# Antibody Fv designs against a cold-shock protein

The target was a cold-shock protein, from a family of small proteins that bind single-stranded nucleic acids. Its site was a strand surface with exposed aromatic side chains, bordered by charged loops. Every statement about binding here was inferred from predicted structures, and nothing was measured.

Target sequence: MATGKVKWFNPDKGYGFITGDDGKDYFVHHSEIQVQGFRSLSEGQTVEFDPERGDKGPKAVRVRITA

Starting Fv: VH: QVQLVQSGAEVKKPGSSVKVSCKASGGIFRYFQISWVRQAPGQGLEWMGWILPGYGDTNYAQKFQGRVIITADESSNTAYMELNSLKSEDTAVYYCAKDANNYDPSIKPSDDNYLDIWGQGTMVTVSS VL: DIVLTQTPLSLPVSLGDQASISCRSSQSIVNVNGITQLHWYLQKPGQSPKLLIYKVSNRASGVPDRFSGSGSGTDFTLKISRVEAEDLGVYFCSQVSFGGIITFGAGTKLELK

In silico complex, binder last:
Amino acid sequence: MATGKVKWFNPDKGYGFITGDDGKDYFVHHSEIQVQGFRSLSEGQTVEFDPERGDKGPKAVRVRITA
Amino acid sequence: QVQLVQSGAEVKKPGSSVKVSCKASGGIFRYFQISWVRQAPGQGLEWMGWILPGYGDTNYAQKFQGRVIITADESSNTAYMELNSLKSEDTAVYYCAKDANNYDPSIKPSDDNYLDIWGQGTMVTVSS
Amino acid sequence: DIVLTQTPLSLPVSLGDQASISCRSSQSIVNVNGITQLHWYLQKPGQSPKLLIYKVSNRASGVPDRFSGSGSGTDFTLKISRVEAEDLGVYFCSQVSFGGIITFGAGTKLELK
Repeated sequence: MATGKVKWFNPDKGYGFITGDDGKDYFVHHSEIQVQGFRSLSEGQTVEFDPERGDKGPKAVRVRITA
Repeated sequence: QVQLVQSGAEVKKPGSSVKVSCKASGGIFRYFQISWVRQAPGQGLEWMGWILPGYGDTNYAQKFQGRVIITADESSNTAYMELNSLKSEDTAVYYCAKDANNYDPSIKPSDDNYLDIWGQGTMVTVSS
Repeated sequence: DIVLTQTPLSLPVSLGDQASISCRSSQSIVNVNGITQLHWYLQKPGQSPKLLIYKVSNRASGVPDRFSGSGSGTDFTLKISRVEAEDLGVYFCSQVSFGGIITFGAGTKLELK
């Protein structure tokens, strides 16, 4: 489990990036956002997430908004 | 200057599969978003799905879910669209097209979300 | 999926005519930031589609000012003030909705009478 802030989220594409507290940028897809209602993020939101490492770079899964 | 060059025409039998390639030049391929759009003869345009080459993430149109596989190979700057279980109604020109934005995490994308650069198209004919 | 309904499907004209093409969406396509991702493409015979108008009313680079787009909510219109021979082809409206999902209208063939 990691924490970070939403760097940007594209409201048409449904994906974006979270800057982790470790300084890495994590790709986030809207399907991984754990909220009631519309699965979206806003720049500057504080989130918790599970980092995944793949051949293509860091991804954020099971993303939860905390502030 | 970004350009997209597609593989040549194909003739296929029903029940087989086809894999069309789309080679990009110019720009930074991993930051592209590549869509596939088809057009049956005398018909309209039909979006099939997109891929983010740098992350491998895809989204498919509901109609093609389960039959289409879109992939990308960063080492060759090439995206691929594979369509399985071909039927005669899959006879069409298949286009790849690049979204106007580049999806570099360090640069906030613009609100210009349209298909900017199109490949020349690949005719796929499915006949018995 | 959002359905775009274009009318007419065929629009026969004489050179110099005004032309008007309608695109209606099955629901509002305004995003959370107030941006409408409604675009128009022109496909000339034997060619790939090319962007003509983006975000309702903005002309793409090199598009003459005889082309104009308008509309809001669910009703959108493309107008050509004086049709020239180079304008013949098929016009498609398209939209981008959440998830980067693209749908197209069925197309309007602009052709000589």

Binder residues are marked HC (heavy chain) or LC (light chain), and unmarked residues belong to the target. Numbering is sequential along each chain.

## CDR-H2 and the aromatic face

The first design changed HC leucine 52 to glutamine and was predicted to perform worse than the running best, then the starting Fv. HC Leu52 had rested against Tyr15 and Phe27, whereas the variant gave no reliable pose. A polar amide was probably a poor partner for those rings.

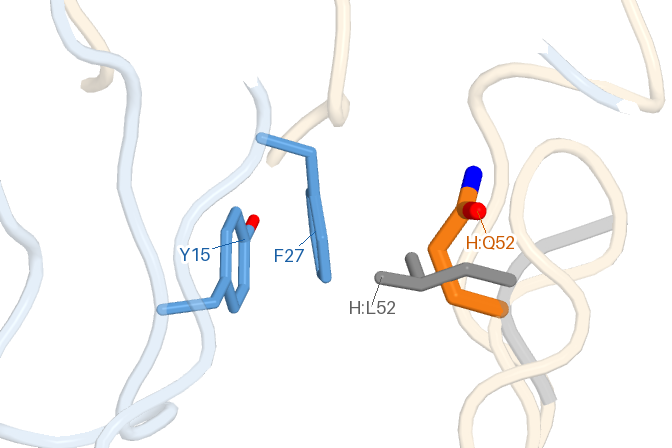
HC leucine 52 to glutamine beside Tyr15 and Phe27, with the old side chain gray, the new one orange and target residues blue. These views use one predicted model apiece and draw its polar contacts as dashes; a bond that most other predictions lack is treated as absent in the text.

With HC leucine 52 to phenylalanine and LC serine 97 to tyrosine, predicted affinity fell. HC Phe52 kept Tyr15 and Phe27 and also reached Phe17, while LC Tyr97 only grazed Asp12, as the serine had. LC Phe98 left Gly14 and met Arg39. The contacts did not clearly explain the decline.

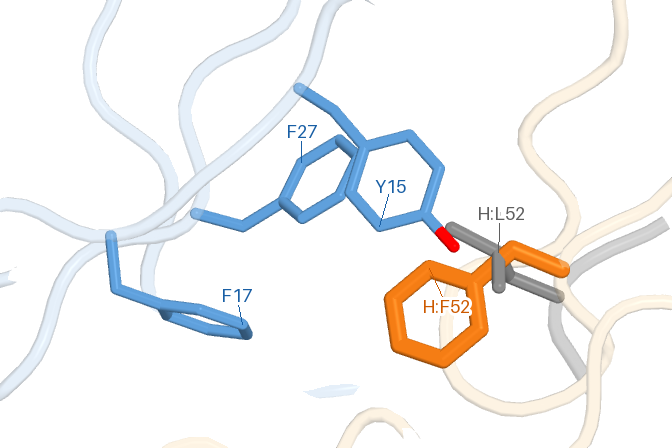
HC leucine 52 to phenylalanine, with Tyr15, Phe17 and Phe27.

A design combining HC leucine 52 to phenylalanine, HC tyrosine 55 to glutamate and HC tyrosine 103 to tryptophan was expected to bind far worse. The original residues had covered Tyr15, Phe17, Phe27 and Lys13, and no dependable pose remained. Extra bulk or a charge beside the rings could have been responsible.

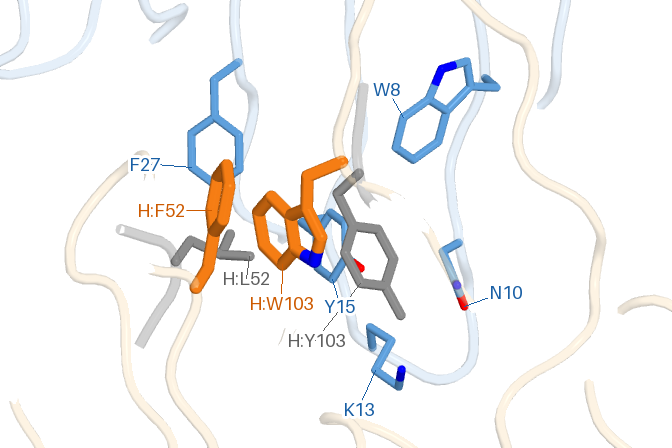
HC tyrosine 103 to tryptophan and leucine 52 to phenylalanine, near Trp8, Lys13, Tyr15 and Phe27.

## The charged loops and neighboring rings

Against the target, the HC lysine 108 to leucine variant performed far worse than the running best in the prediction. The lysine, in CDR-H3, had formed a salt bridge with Glu43, which leucine could not supply. The complex could no longer be placed with confidence, suggesting that this charge pair helped anchor the loop.

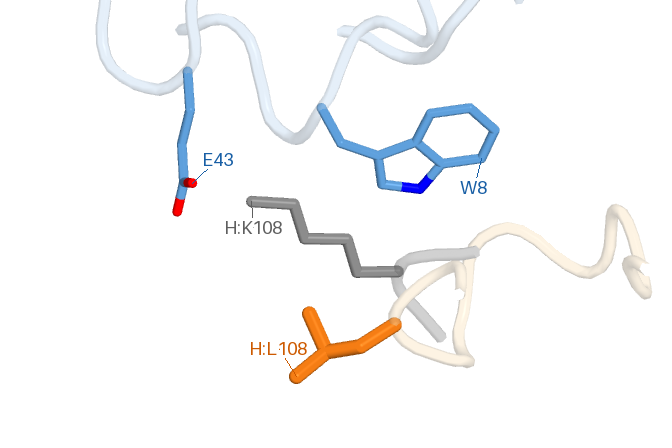
HC lysine 108 to leucine, with Trp8 and Glu43.

With LC valine 96 to leucine, computed affinity rose. The valine, in CDR-L3, had only brushed Asp12 and Lys13. The longer leucine packed against Asp12, and LC Phe98 gained contact with Pro11, so the added reach seemed to fill a gap along this loop. This design became the running best.

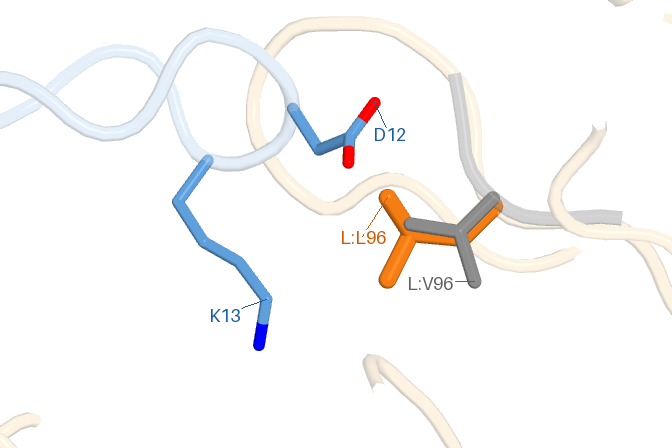
LC valine 96 to leucine, with Asp12 and Lys13.

The LC asparagine 31 to histidine variant was predicted to bind more weakly. In CDR-L1, both side chains hydrogen-bonded to Asp12 and lay against it, so the contacts left the difference unexplained.

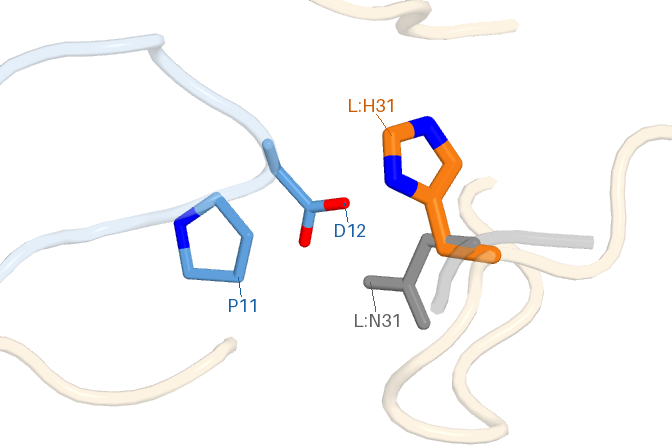
LC asparagine 31 to histidine, with Pro11 and Asp12.

Changing HC leucine 52 to proline gave a design predicted to perform worse than the running best. Proline lost the packing on Tyr15 and Phe27 and found no lasting contact. Together with the glutamine and phenylalanine designs, this suggested a preference for a medium-sized, flexible hydrocarbon side chain.

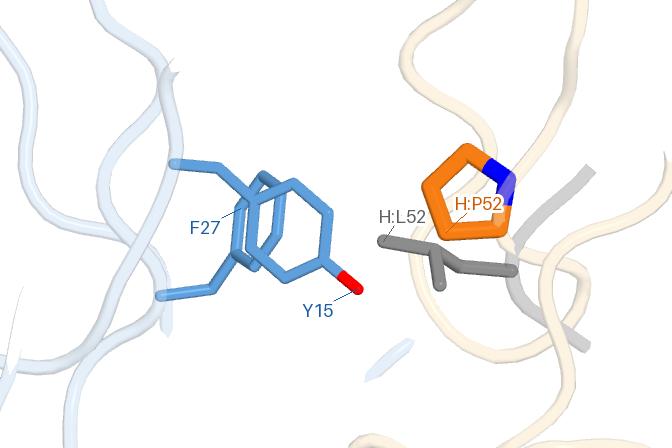
HC leucine 52 to proline, with Tyr15 and Phe27.

With HC asparagine 113 to leucine, modelled affinity dropped. Leucine still lay against Lys13 but could not donate the hydrogen bond to Asp12. LC Gln37 also lost its bond to Asp12, and LC Phe98 left Gly14 and His30. A new backbone bond from LC Gly100 to Lys13 apparently did not make up for the disturbed polar network.

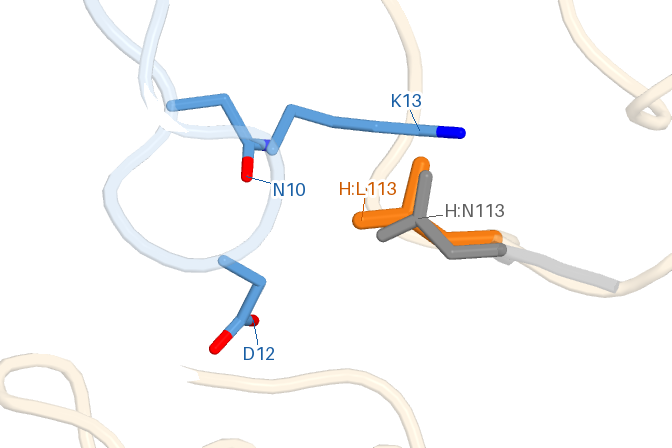
HC asparagine 113 to leucine, with Asn10, Asp12 and Lys13.

## CDR-H3 and the flanking binder loops

The design pairing HC tyrosine 103 to arginine with HC proline 105 to lysine was predicted to bind far worse. HC Tyr103 had touched Trp8, Lys13 and Tyr15, while HC Pro105 had packed against Phe17 and Asp25 and bonded to Trp8 through its backbone. No credible pose emerged, perhaps because long cations suited an aromatic patch next to Lys13 poorly.

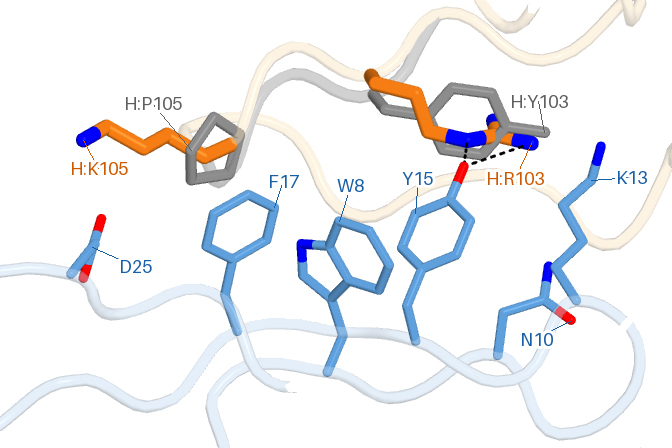
HC proline 105 to lysine and tyrosine 103 to arginine, near Trp8, Lys13, Tyr15, Phe17 and Asp25.

A variant with HC aspartate 57 to tryptophan, LC phenylalanine 98 to asparagine and LC glycine 99 to aspartate was computed to perform worse than the running best. HC Trp57 kept Phe27 and reached His29 but gave up the salt bridge with Lys59. LC Asn98 retained Phe38 while losing Pro11, Gly14 and His30. LC Asp99 touched His30 in place of the glycine's backbone bond to Asp12. Any of these losses might have mattered.

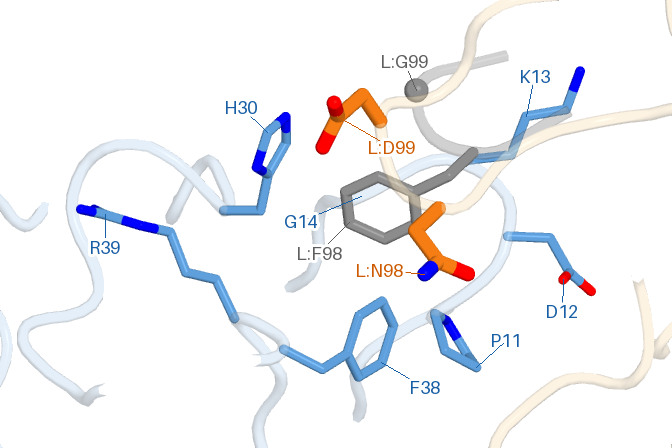
LC phenylalanine 98 to asparagine and glycine 99 to aspartate, near Pro11, Asp12, Gly14, His30 and Phe38.

With HC tyrosine 103 to isoleucine, HC proline 105 to isoleucine and HC serine 106 to aspartate, predicted affinity stayed about where it was. Both isoleucines preserved their predecessors' contacts, suggesting that nonpolar packing could suffice there. HC Asp106 formed a salt bridge with Lys7, which serine had hardly reached, but sat near the like charge of Asp25. The running best was retained.

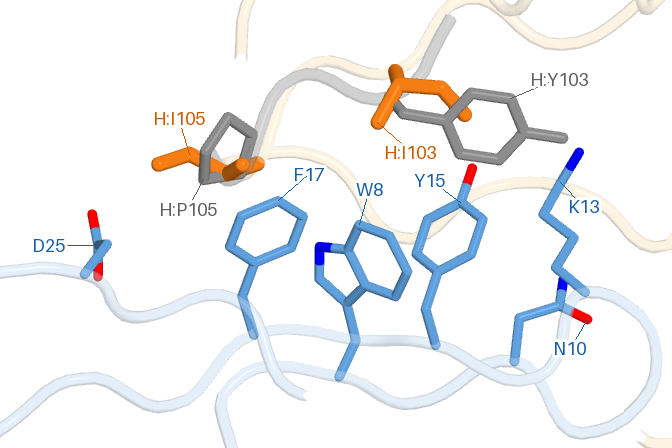
HC proline 105 and tyrosine 103, each to isoleucine, near Trp8, Lys13, Tyr15, Phe17 and Asp25.

The design with HC proline 53 to valine, HC tyrosine 55 to leucine and HC serine 106 to aspartate was expected to bind better. HC Val53, like the proline, only skimmed Lys56. HC Leu55 kept Phe27 but lost Phe17 and a backbone bond to Lys59. HC Asp106 again paired with Lys7 close to Asp25, and HC Asn113 gained a hydrogen bond to Asn10. The salt bridge may have helped, though no replacement was isolated. All three were carried forward.

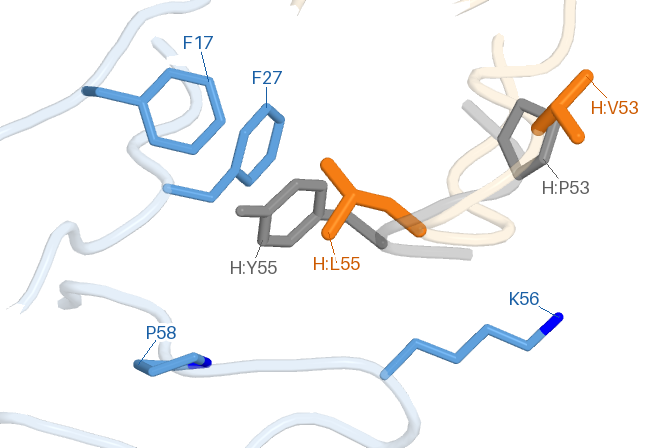
HC tyrosine 55 to leucine and proline 53 to valine, near Phe17, Phe27 and Lys56.

## Around Lys13 and the edges of the site

The variant with HC glutamine 33 to glutamate and HC tyrosine 103 to isoleucine was predicted to outperform the running best. In CDR-H1, HC Glu33 turned a hydrogen bond with Lys13 into a salt bridge and kept the bond to Tyr15. HC Ile103 packed against Tyr15 and Phe17, as the tyrosine had by then, and HC Asp104 gained a backbone bond to Trp8. The charge pairing was a plausible cause but was not tested alone. Both replacements were kept.

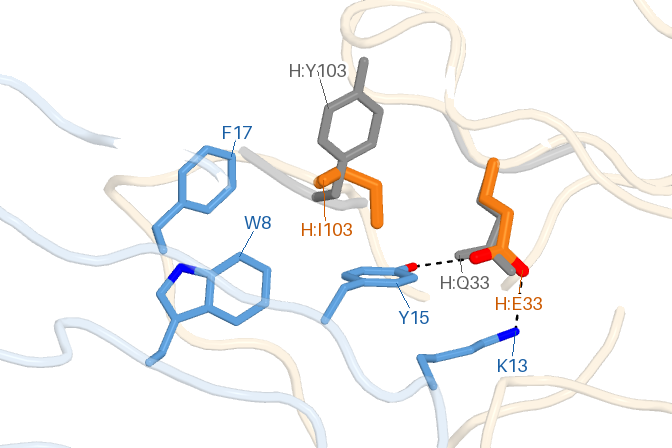
HC glutamine 33 to glutamate and tyrosine 103 to isoleucine, with Trp8, Lys13, Tyr15 and Phe17.

With HC valine 53 back to proline, HC serine 110 to glycine and LC leucine 96 to phenylalanine, computed affinity fell sharply. HC Pro53 still only grazed Lys56, HC Gly110 lost a faint contact with Asn10, and LC Phe96 kept Lys13 but lost Asp12. An ill-fitting ring or a looser CDR-H3 might have contributed, but these modest contact changes did not account for so large a fall.

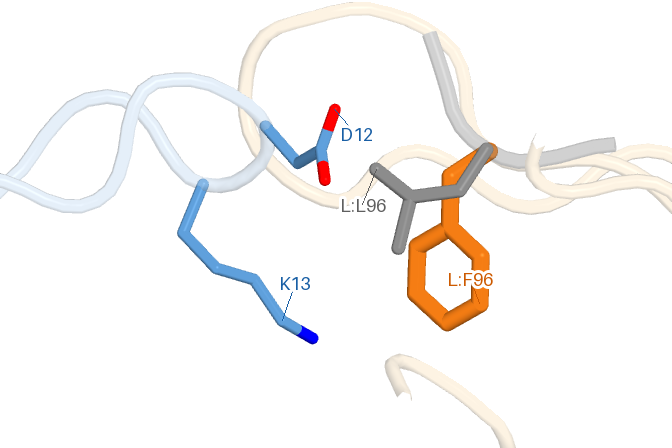
LC leucine 96 to phenylalanine, with Asp12 and Lys13.

The design with HC tyrosine 31 to phenylalanine and HC aspartate 57 to phenylalanine was predicted to bind about equally well. HC position 31 made no lasting contact in either form. HC Phe57 stayed on Phe27 and exchanged the Lys59 salt bridge for packing on His29, possibly an even trade. Neither replacement was adopted.

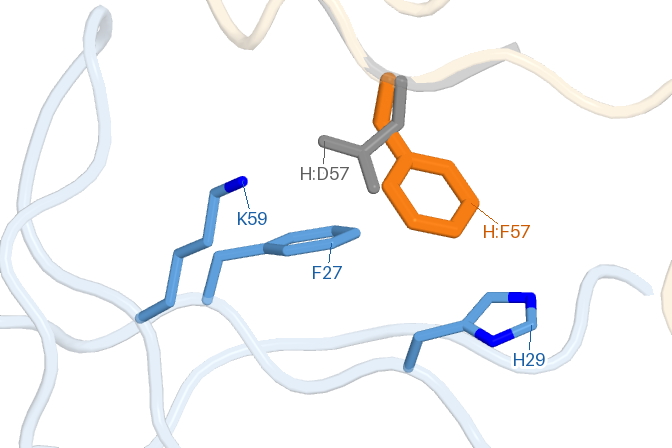
HC aspartate 57 to phenylalanine, with Phe27, His29 and Lys59.

The LC phenylalanine 98 to leucine variant performed worse than the running best in the prediction. The ring had spanned Pro11, Gly14, His30 and Phe38, whereas leucine held none of them steadily, and HC Asn113 lost its bond to Asp12. Like the earlier asparagine, leucine was probably too small to cover this patch.

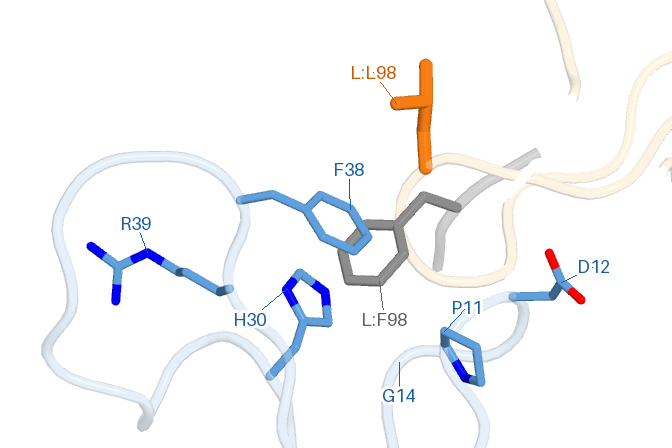
LC phenylalanine 98 to leucine, near Pro11, Asp12, Gly14, His30 and Phe38.

## The complex and the target's preferences

The best design overall carried HC Glu33, Val53, Leu55, Ile103 and Asp106, together with LC Leu96. It was predicted to bind far better than the starting Fv, with a confidently modelled interface.

Final Fv: VH: QVQLVQSGAEVKKPGSSVKVSCKASGGIFRYFEISWVRQAPGQGLEWMGWILVGLGDTNYAQKFQGRVIITADESSNTAYMELNSLKSEDTAVYYCAKDANNIDPDIKPSDDNYLDIWGQGTMVTVSS VL: DIVLTQTPLSLPVSLGDQASISCRSSQSIVNVNGITQLHWYLQKPGQSPKLLIYKVSNRASGVPDRFSGSGSGTDFTLKISRVEAEDLGVYFCSQLSFGGIITFGAGTKLELK

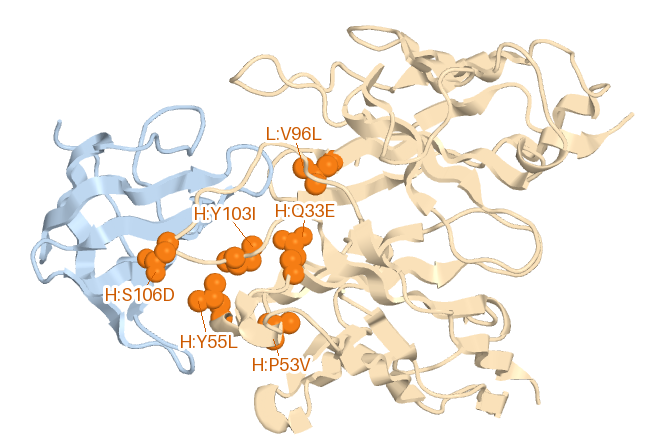
The whole final complex, with the target pale blue, the binder pale orange and side chains that differ from the start as orange spheres.

The predictions favored nonpolar side chains over Tyr15, Phe17 and Phe27: leucine at HC 52, with leucine at HC 55 and isoleucine at HC 103 accepted alongside other replacements. Around that face they favored complementary charges, especially HC Lys108 opposite Glu43 and, less certainly, HC Glu33 opposite Lys13 and HC Asp106 opposite Lys7. The HC Asp57 bridge to Lys59 appeared exchangeable. Along the Asp12 loop, they favored asparagine at HC 113 and LC 31 for hydrogen bonding, leucine at LC 96 for packing, and an aromatic ring at LC 98.

The predictions argued against polar or proline replacements at HC 52, removing the HC 108 charge, making HC 113 nonpolar and shrinking LC 98. Designs with new charges over the aromatic face or bulky rings at HC 52 or LC 96 also fared poorly, although those replacements were never tested alone.